Mutating a minibinder against fructose-6-phosphate aldolase from Bacteroidia

The surface covered by the binder consists of strands and adjoining loops of a Bacteroidia fructose-6-phosphate aldolase, where aliphatic and aromatic side chains lie among polar and charged ones. A helical minibinder of 93 residues meets it with its second, third and fourth helices. All structures and outcomes here are computed rather than measured, and real binding may differ.

Target sequence: MYLLKVKGTSNLPDFVQLRDENMKLLAYFTPGNAEKSLVTYGFKRSKRKKLMKEIPSLDYGILTKIQTR

Starting binder sequence: SARKLTEKELEALASRPAFKQIAAHARKKLAKFKDEPKEERLEAARQLKEEFKQNWEDSMAKVAGNPLLLIFQEEELQVVMFIMDKIIKEIEQ

Each variant is built on the best design so far and compared with it. Mutations are always in the binder, and target residues are identified as such.

1. The first variant has threonine in place of Glu51 and arginine in place of Ser59, and it is predicted to be a far looser binder than the starting design. Both sites are in helix 3, where Glu51 only grazes the target's Asn22 and Ser59 rests on the target's Leu25. The variant cannot be placed with confidence. A long, positive side chain may fit poorly so near the target's Arg19, although the threonine could also contribute.

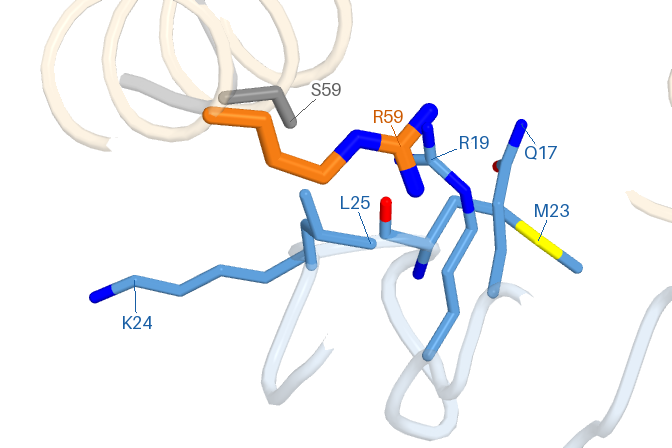
Arginine in place of Ser59 near the target's Arg19 and Leu25, with the old side chain gray, the new one orange and target residues blue. Only one of the repeated predictions is pictured each time, with dashes for its possible hydrogen bonds; the text follows the consensus of the predictions, so the two can differ.

2. With methionine in place of Gln21 and phenylalanine in place of Glu76, the binder is expected to bind much more weakly. Gln21, in helix 2, hydrogen-bonds to the backbone of the target's Leu63. Glu76, in helix 4, hydrogen-bonds to the target's Gln17 and forms a salt bridge with its Arg19. Neither nonpolar replacement can supply these bonds, which may be why no reliable binding arrangement emerges.

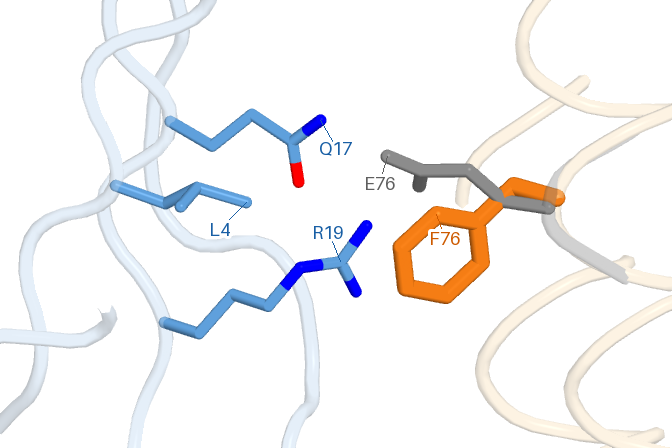
Phenylalanine in place of Glu76, with the target's Leu4, Gln17 and Arg19.

3. It would seem that glutamate in place of Leu68 and glutamine in place of Glu76 leave predicted affinity far lower. Leu68, in helix 4, lies against the target's loop residues Asn11 and Leu12, but the variant's position is uncertain. Glutamine keeps the shape of Glu76 without its charge, so loss of the salt bridge is a plausible cause, though not one separable from the mutation at 68.

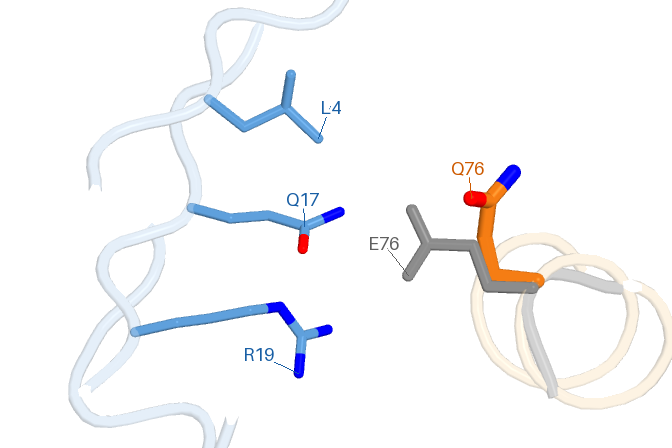
Glutamine in place of Glu76, beside the target's Gln17 and Arg19.

4. Glycine in place of Ala18 and leucine in place of Phe72 are evaluated next, and the result is modelled as a much looser binder. Ala18, in helix 2, touches the target's Leu4 and shares a backbone hydrogen bond with its Gly61, while Phe72, in helix 4, covers the target's Val6 and Phe15. Both mutations remove nonpolar surface, and glycine also tends to destabilize helices. Again there is no dependable placement.

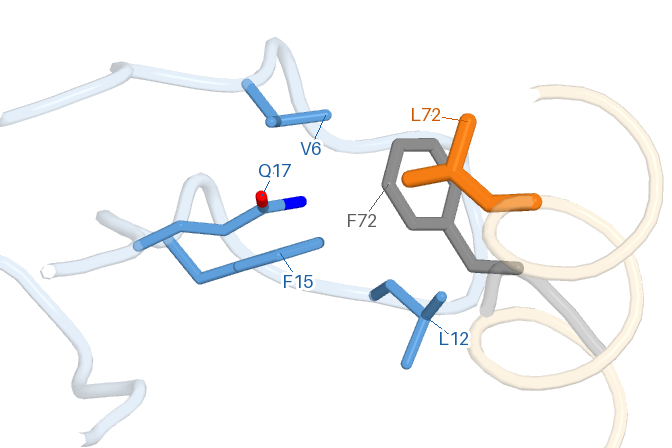
Leucine in place of Phe72, with the target's Val6, Leu12 and Phe15.

5. Given isoleucine in place of Ala18 and tyrosine in place of His25, the binder is predicted to bind more weakly. Isoleucine keeps the alanine's contacts and adds the target's Leu63. Tyrosine, like histidine, lies on the target's Met23 and hydrogen-bonds to the backbone of its Glu21. In helix 4, however, Leu68 loses the target's Asn11 and Leu69 loses its Leu12, suggesting that added bulk in helix 2 disturbs the fit elsewhere.

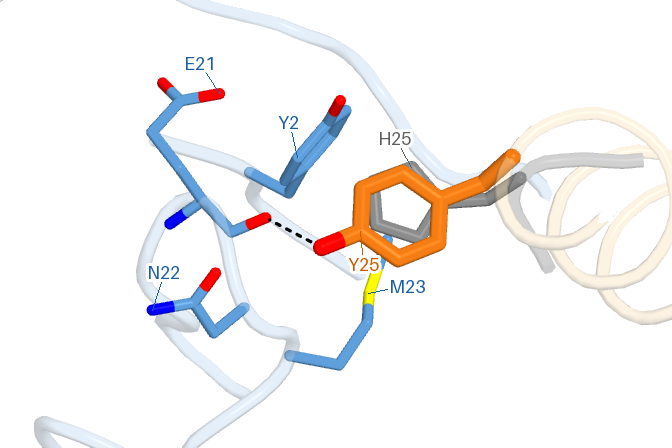
Tyrosine in place of His25, with the target's Tyr2, Glu21 and Met23.

6. Arginine in place of Lys29 and aspartate in place of Leu68 appear to leave computed affinity higher. Arginine, in helix 2, preserves the lysine's hydrogen bond to the target's Asn22, while aspartate only brushes the target's Asn11 and Leu12, against which leucine was packed. The contacts do not explain the gain, but they suggest that position 68 need not be hydrophobic. Both mutations are carried forward.

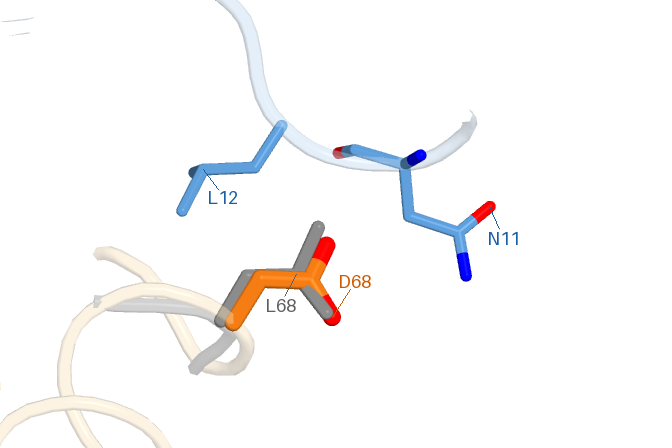
Aspartate in place of Leu68, beside the target's Asn11 and Leu12.

7. This variant carries leucine in place of His25 and methionine in place of Lys62, and is predicted to be a tighter binder than the best design so far. The new leucine keeps contact with the target's Met23 and also reaches its Tyr2. In helix 3, methionine extends the lysine's contact with the target's Leu25 to its Tyr28 and Tyr41. Uncharged, nonpolar side chains probably suit these aromatic neighbours, and both are retained.

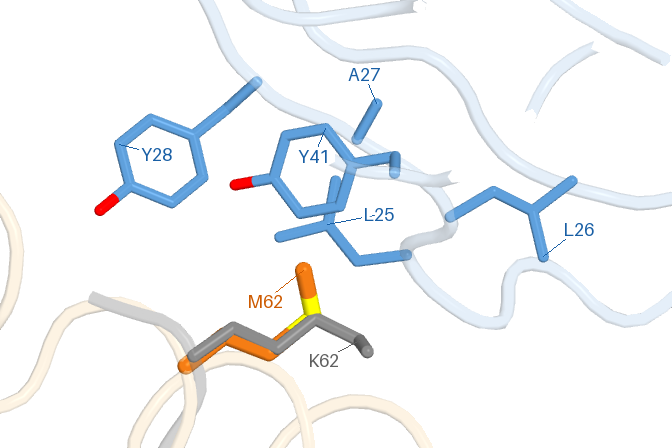
Methionine in place of Lys62, with the target's Leu25, Tyr28 and Tyr41.

8. With methionine in place of Leu25, phenylalanine in place of Leu69 and leucine in place of Phe72, the binder is expected to bind about as strongly as before. Methionine reproduces the leucine's contacts. Position 69 keeps the target's Phe15 and Tyr28 but loses its Leu12, and position 72 keeps Phe15 but loses Val6. A hydrogen bond that Ser59 by now makes to the target's Arg19 also disappears. These sites seem to tolerate some exchange among hydrophobic residues, which makes Leu72 a less likely sole cause in variant 4. The mutations are not kept.

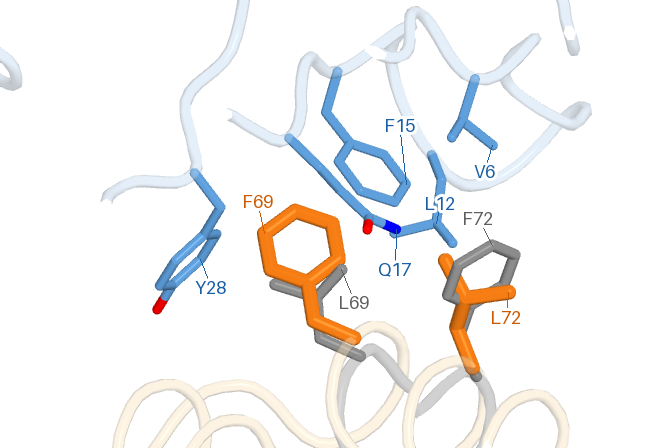
Phenylalanine in place of Leu69 and leucine in place of Phe72, with the target's Val6, Leu12, Phe15 and Tyr28.

9. It would seem that arginine in place of Gln21 and tryptophan in place of Phe52 leave modelled affinity much lower. Arginine preserves the contacts with the target's Leu63. Tryptophan, in helix 3, stays on the target's Met23 and adds a hydrogen bond to the backbone of its Asn22. Elsewhere, Ile22 parts from the target's Leu63 and Met62 from its Tyr28. The larger side chains may strain the fit, but the contacts hardly account for so large a decline.

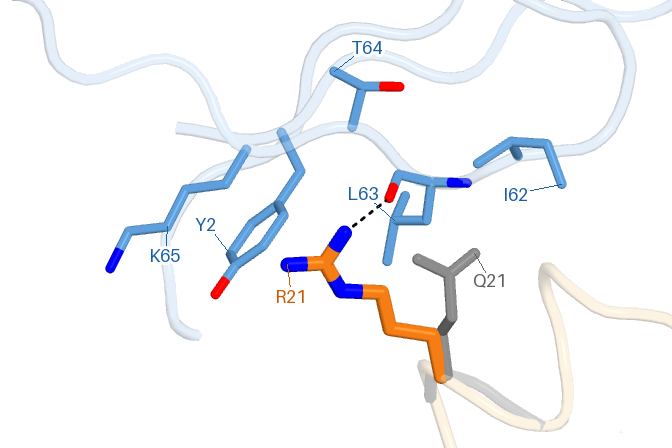
Arginine in place of Gln21, with the target's Tyr2, Leu63 and Lys65.

10. Here the mutations are alanine in place of Arg29, asparagine in place of Asp58 and aspartate in place of Asn66, and the predicted result is a far looser binder. It sits differently on the target, with no persistent contact at 29 or 58, and the loop residue 66 skims the target's Leu63 instead of its Leu12. Since Asp58 and Asn66 scarcely met the target, loss of the hydrogen bond from Arg29 to the target's Asn22 is the most evident candidate, though the altered charges may also matter.

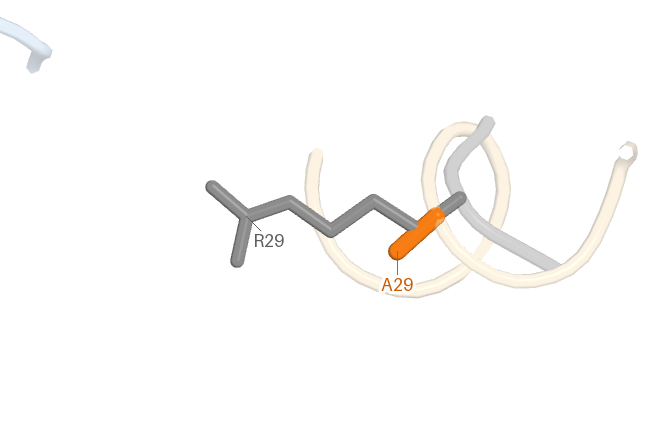
Alanine in place of Arg29, with no target residue near enough to be drawn.

11. With tyrosine in place of Phe72 and leucine in place of Glu76, the binder is computed to bind far more weakly. No trustworthy placement is found. Tyrosine retains the ring that covers the target's Val6 and Phe15, whereas leucine cannot bond with the target's Gln17 or Arg19. Together with variants 2 and 3, this points toward position 76.

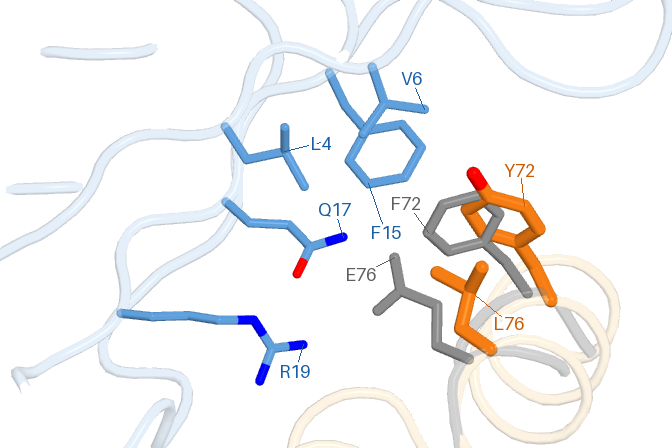
Tyrosine in place of Phe72 and leucine in place of Glu76, with the target's Val6, Phe15, Gln17 and Arg19.

12. Leucine in place of Phe52 and glycine in place of Trp56 appear to leave predicted affinity far lower. Both original rings, in helix 3, lie on the target's Met23, and Trp56 also lies against its Arg19. Glycine makes no lasting contact, and the binder shifts so that Leu52 meets the target's Leu12. Ala18, Ile22 and Ser59 lose contacts as well, suggesting that this aromatic pair helps to locate the whole binder.

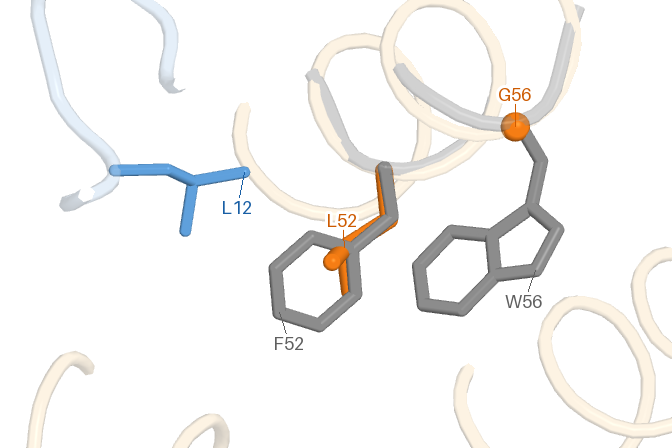
Leucine in place of Phe52 and glycine in place of Trp56, with the target's Leu12.

13. The variant with alanine in place of Ser59, tyrosine in place of Phe72 and phenylalanine in place of Gln73 is predicted to be a tighter binder than the best design so far. Ser59 and Gln73 give up their hydrogen bonds to the target's Arg19. Alanine remains on the target's Leu25, and Phe73, in helix 4, lies against the target's Phe15, Gln17 and Leu25. Tyr72 adds the target's Leu12 to its Val6 and Phe15 contacts, and Ile22 gains the target's Met23. Broader nonpolar packing apparently outweighs the lost bonds, and the tolerance of Tyr72 further implicates Leu76 in variant 11. All three mutations are adopted.

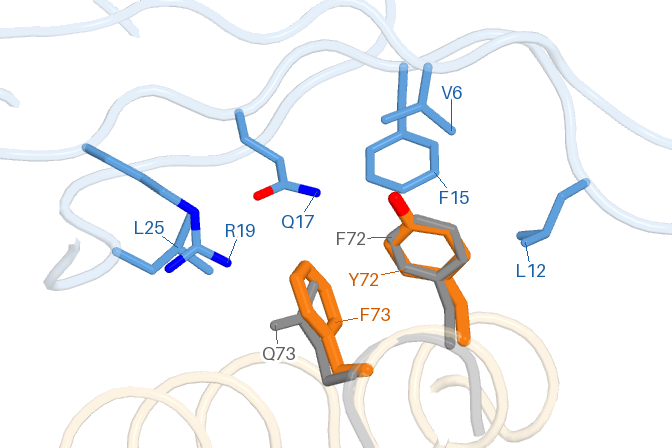
Tyrosine in place of Phe72 and phenylalanine in place of Gln73, with the target's Val6, Leu12, Phe15, Gln17 and Leu25.

14. Given aspartate in place of Leu25 and valine in place of Leu69, the binder is expected to bind much more weakly. It shifts, so that position 25 leaves the target's Tyr2 and Met23 and only grazes its Phe15, while position 69 trades the target's Leu12, Phe15 and Tyr28 for Met23. The backbone hydrogen bonds from Ala18 to the target's Gly61 and from Met62 to its Tyr28 are lost. A charge on a nonpolar patch and a shortened side chain could each be responsible.

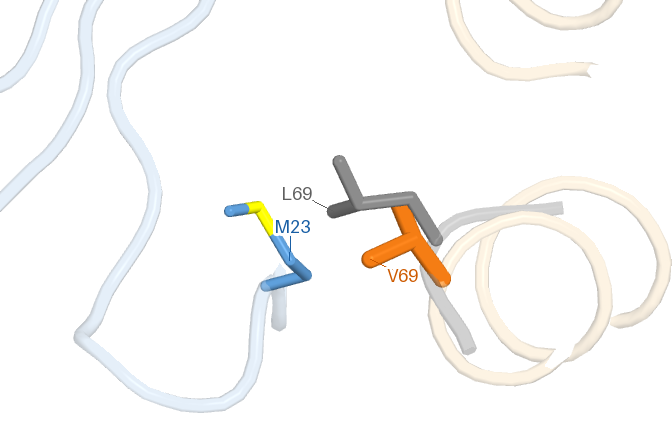
Valine in place of Leu69, with the target's Met23.

15. It would seem that glycine in place of Ala18, arginine in place of Trp56 and aspartate in place of Glu76 leave computed affinity much lower. The binder's position becomes uncertain. Arginine brings a like charge toward the target's Arg19, aspartate may be too short to bond as Glu76 does, and glycine removes the methyl group that meets the target's Leu4. Their separate effects cannot be distinguished.

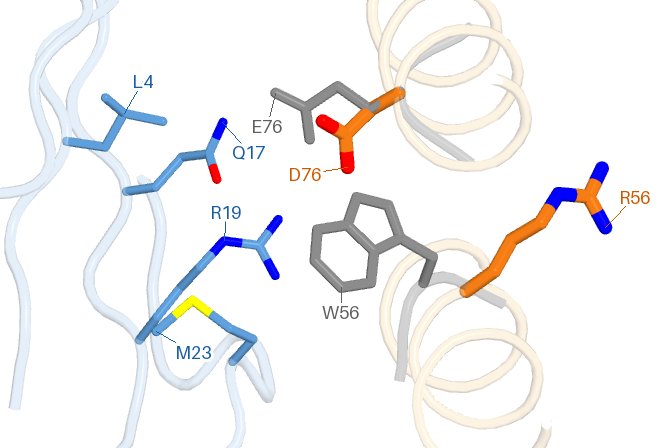
Aspartate in place of Glu76 and arginine in place of Trp56, with the target's Gln17, Arg19 and Met23.

16. Glycine in place of Ala18 and tyrosine in place of Phe73 are under evaluation, and the result is predicted to be a looser binder. Glycine keeps the backbone bond to the target's Gly61 but loses its Leu4, while Pro17 gains the target's Ile62. Tyrosine loses the target's Phe15 and hydrogen-bonds to its Gln17, perhaps displacing Glu76, whose bond to that residue disappears. Met62 also loses its backbone bond to the target's Tyr28. The new contacts do not seem to compensate, and neither mutation is kept.

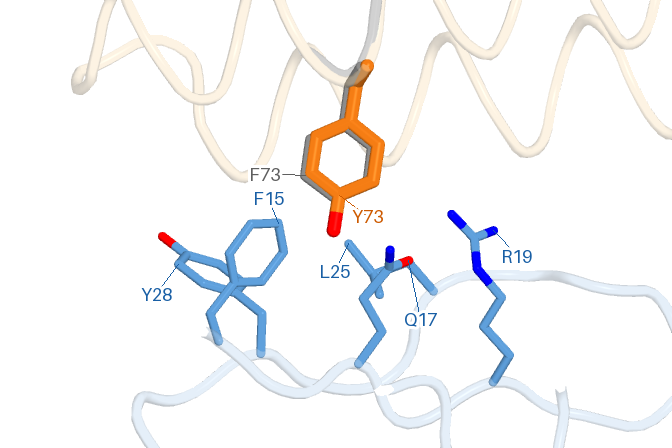
Tyrosine in place of Phe73, with the target's Phe15, Gln17 and Leu25.

The best design overall is variant 13, which includes the mutations of variants 6 and 7. It has a confidently modelled interface and is predicted to bind far more tightly than the starting design.

Final binder sequence: SARKLTEKELEALASRPAFKQIAALARKRLAKFKDEPKEERLEAARQLKEEFKQNWEDAMAMVAGNPDLLIYFEEELQVVMFIMDKIIKEIEQ

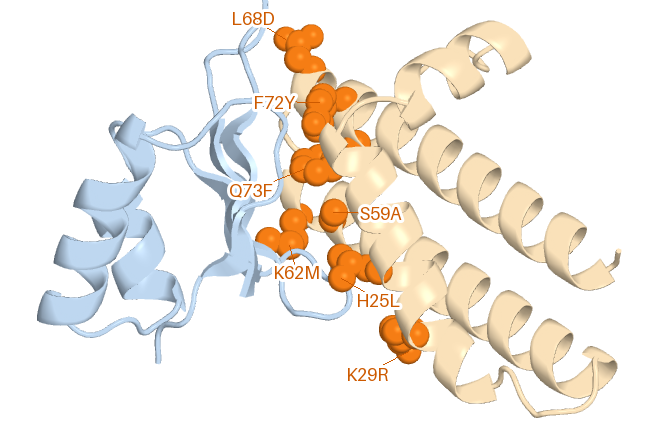
The final complex, with the target pale blue, the binder pale orange and side chains that differ from the start shown as orange spheres.

Because no mutation is tested alone, the preference at each position is an inference. The predictions favor broad nonpolar coverage of this target. Leu69, Tyr72 and Phe73 surround the target's Phe15, a small Ala59 and a flexible Met62 rest on its Leu25, and Met62 and Val63 cover its Tyr28. The target's Met23 is met by the large ring of Trp56 and by leucine, or possibly methionine, at 25. The favored polar anchors are Glu76 for the target's Gln17 and Arg19, Gln21 for the backbone of its Leu63, and Arg29 for its Asn22, while position 68 accepts aspartate.

The predictions weigh most consistently against replacing Glu76, even with glutamine or aspartate, and against exchanging Ala18 for glycine or isoleucine. They also disfavor variants that remove the ring at 56, alter Phe52, shorten Leu69 or Arg29, put a negative charge at 25, or bring arginine close to the target's Arg19.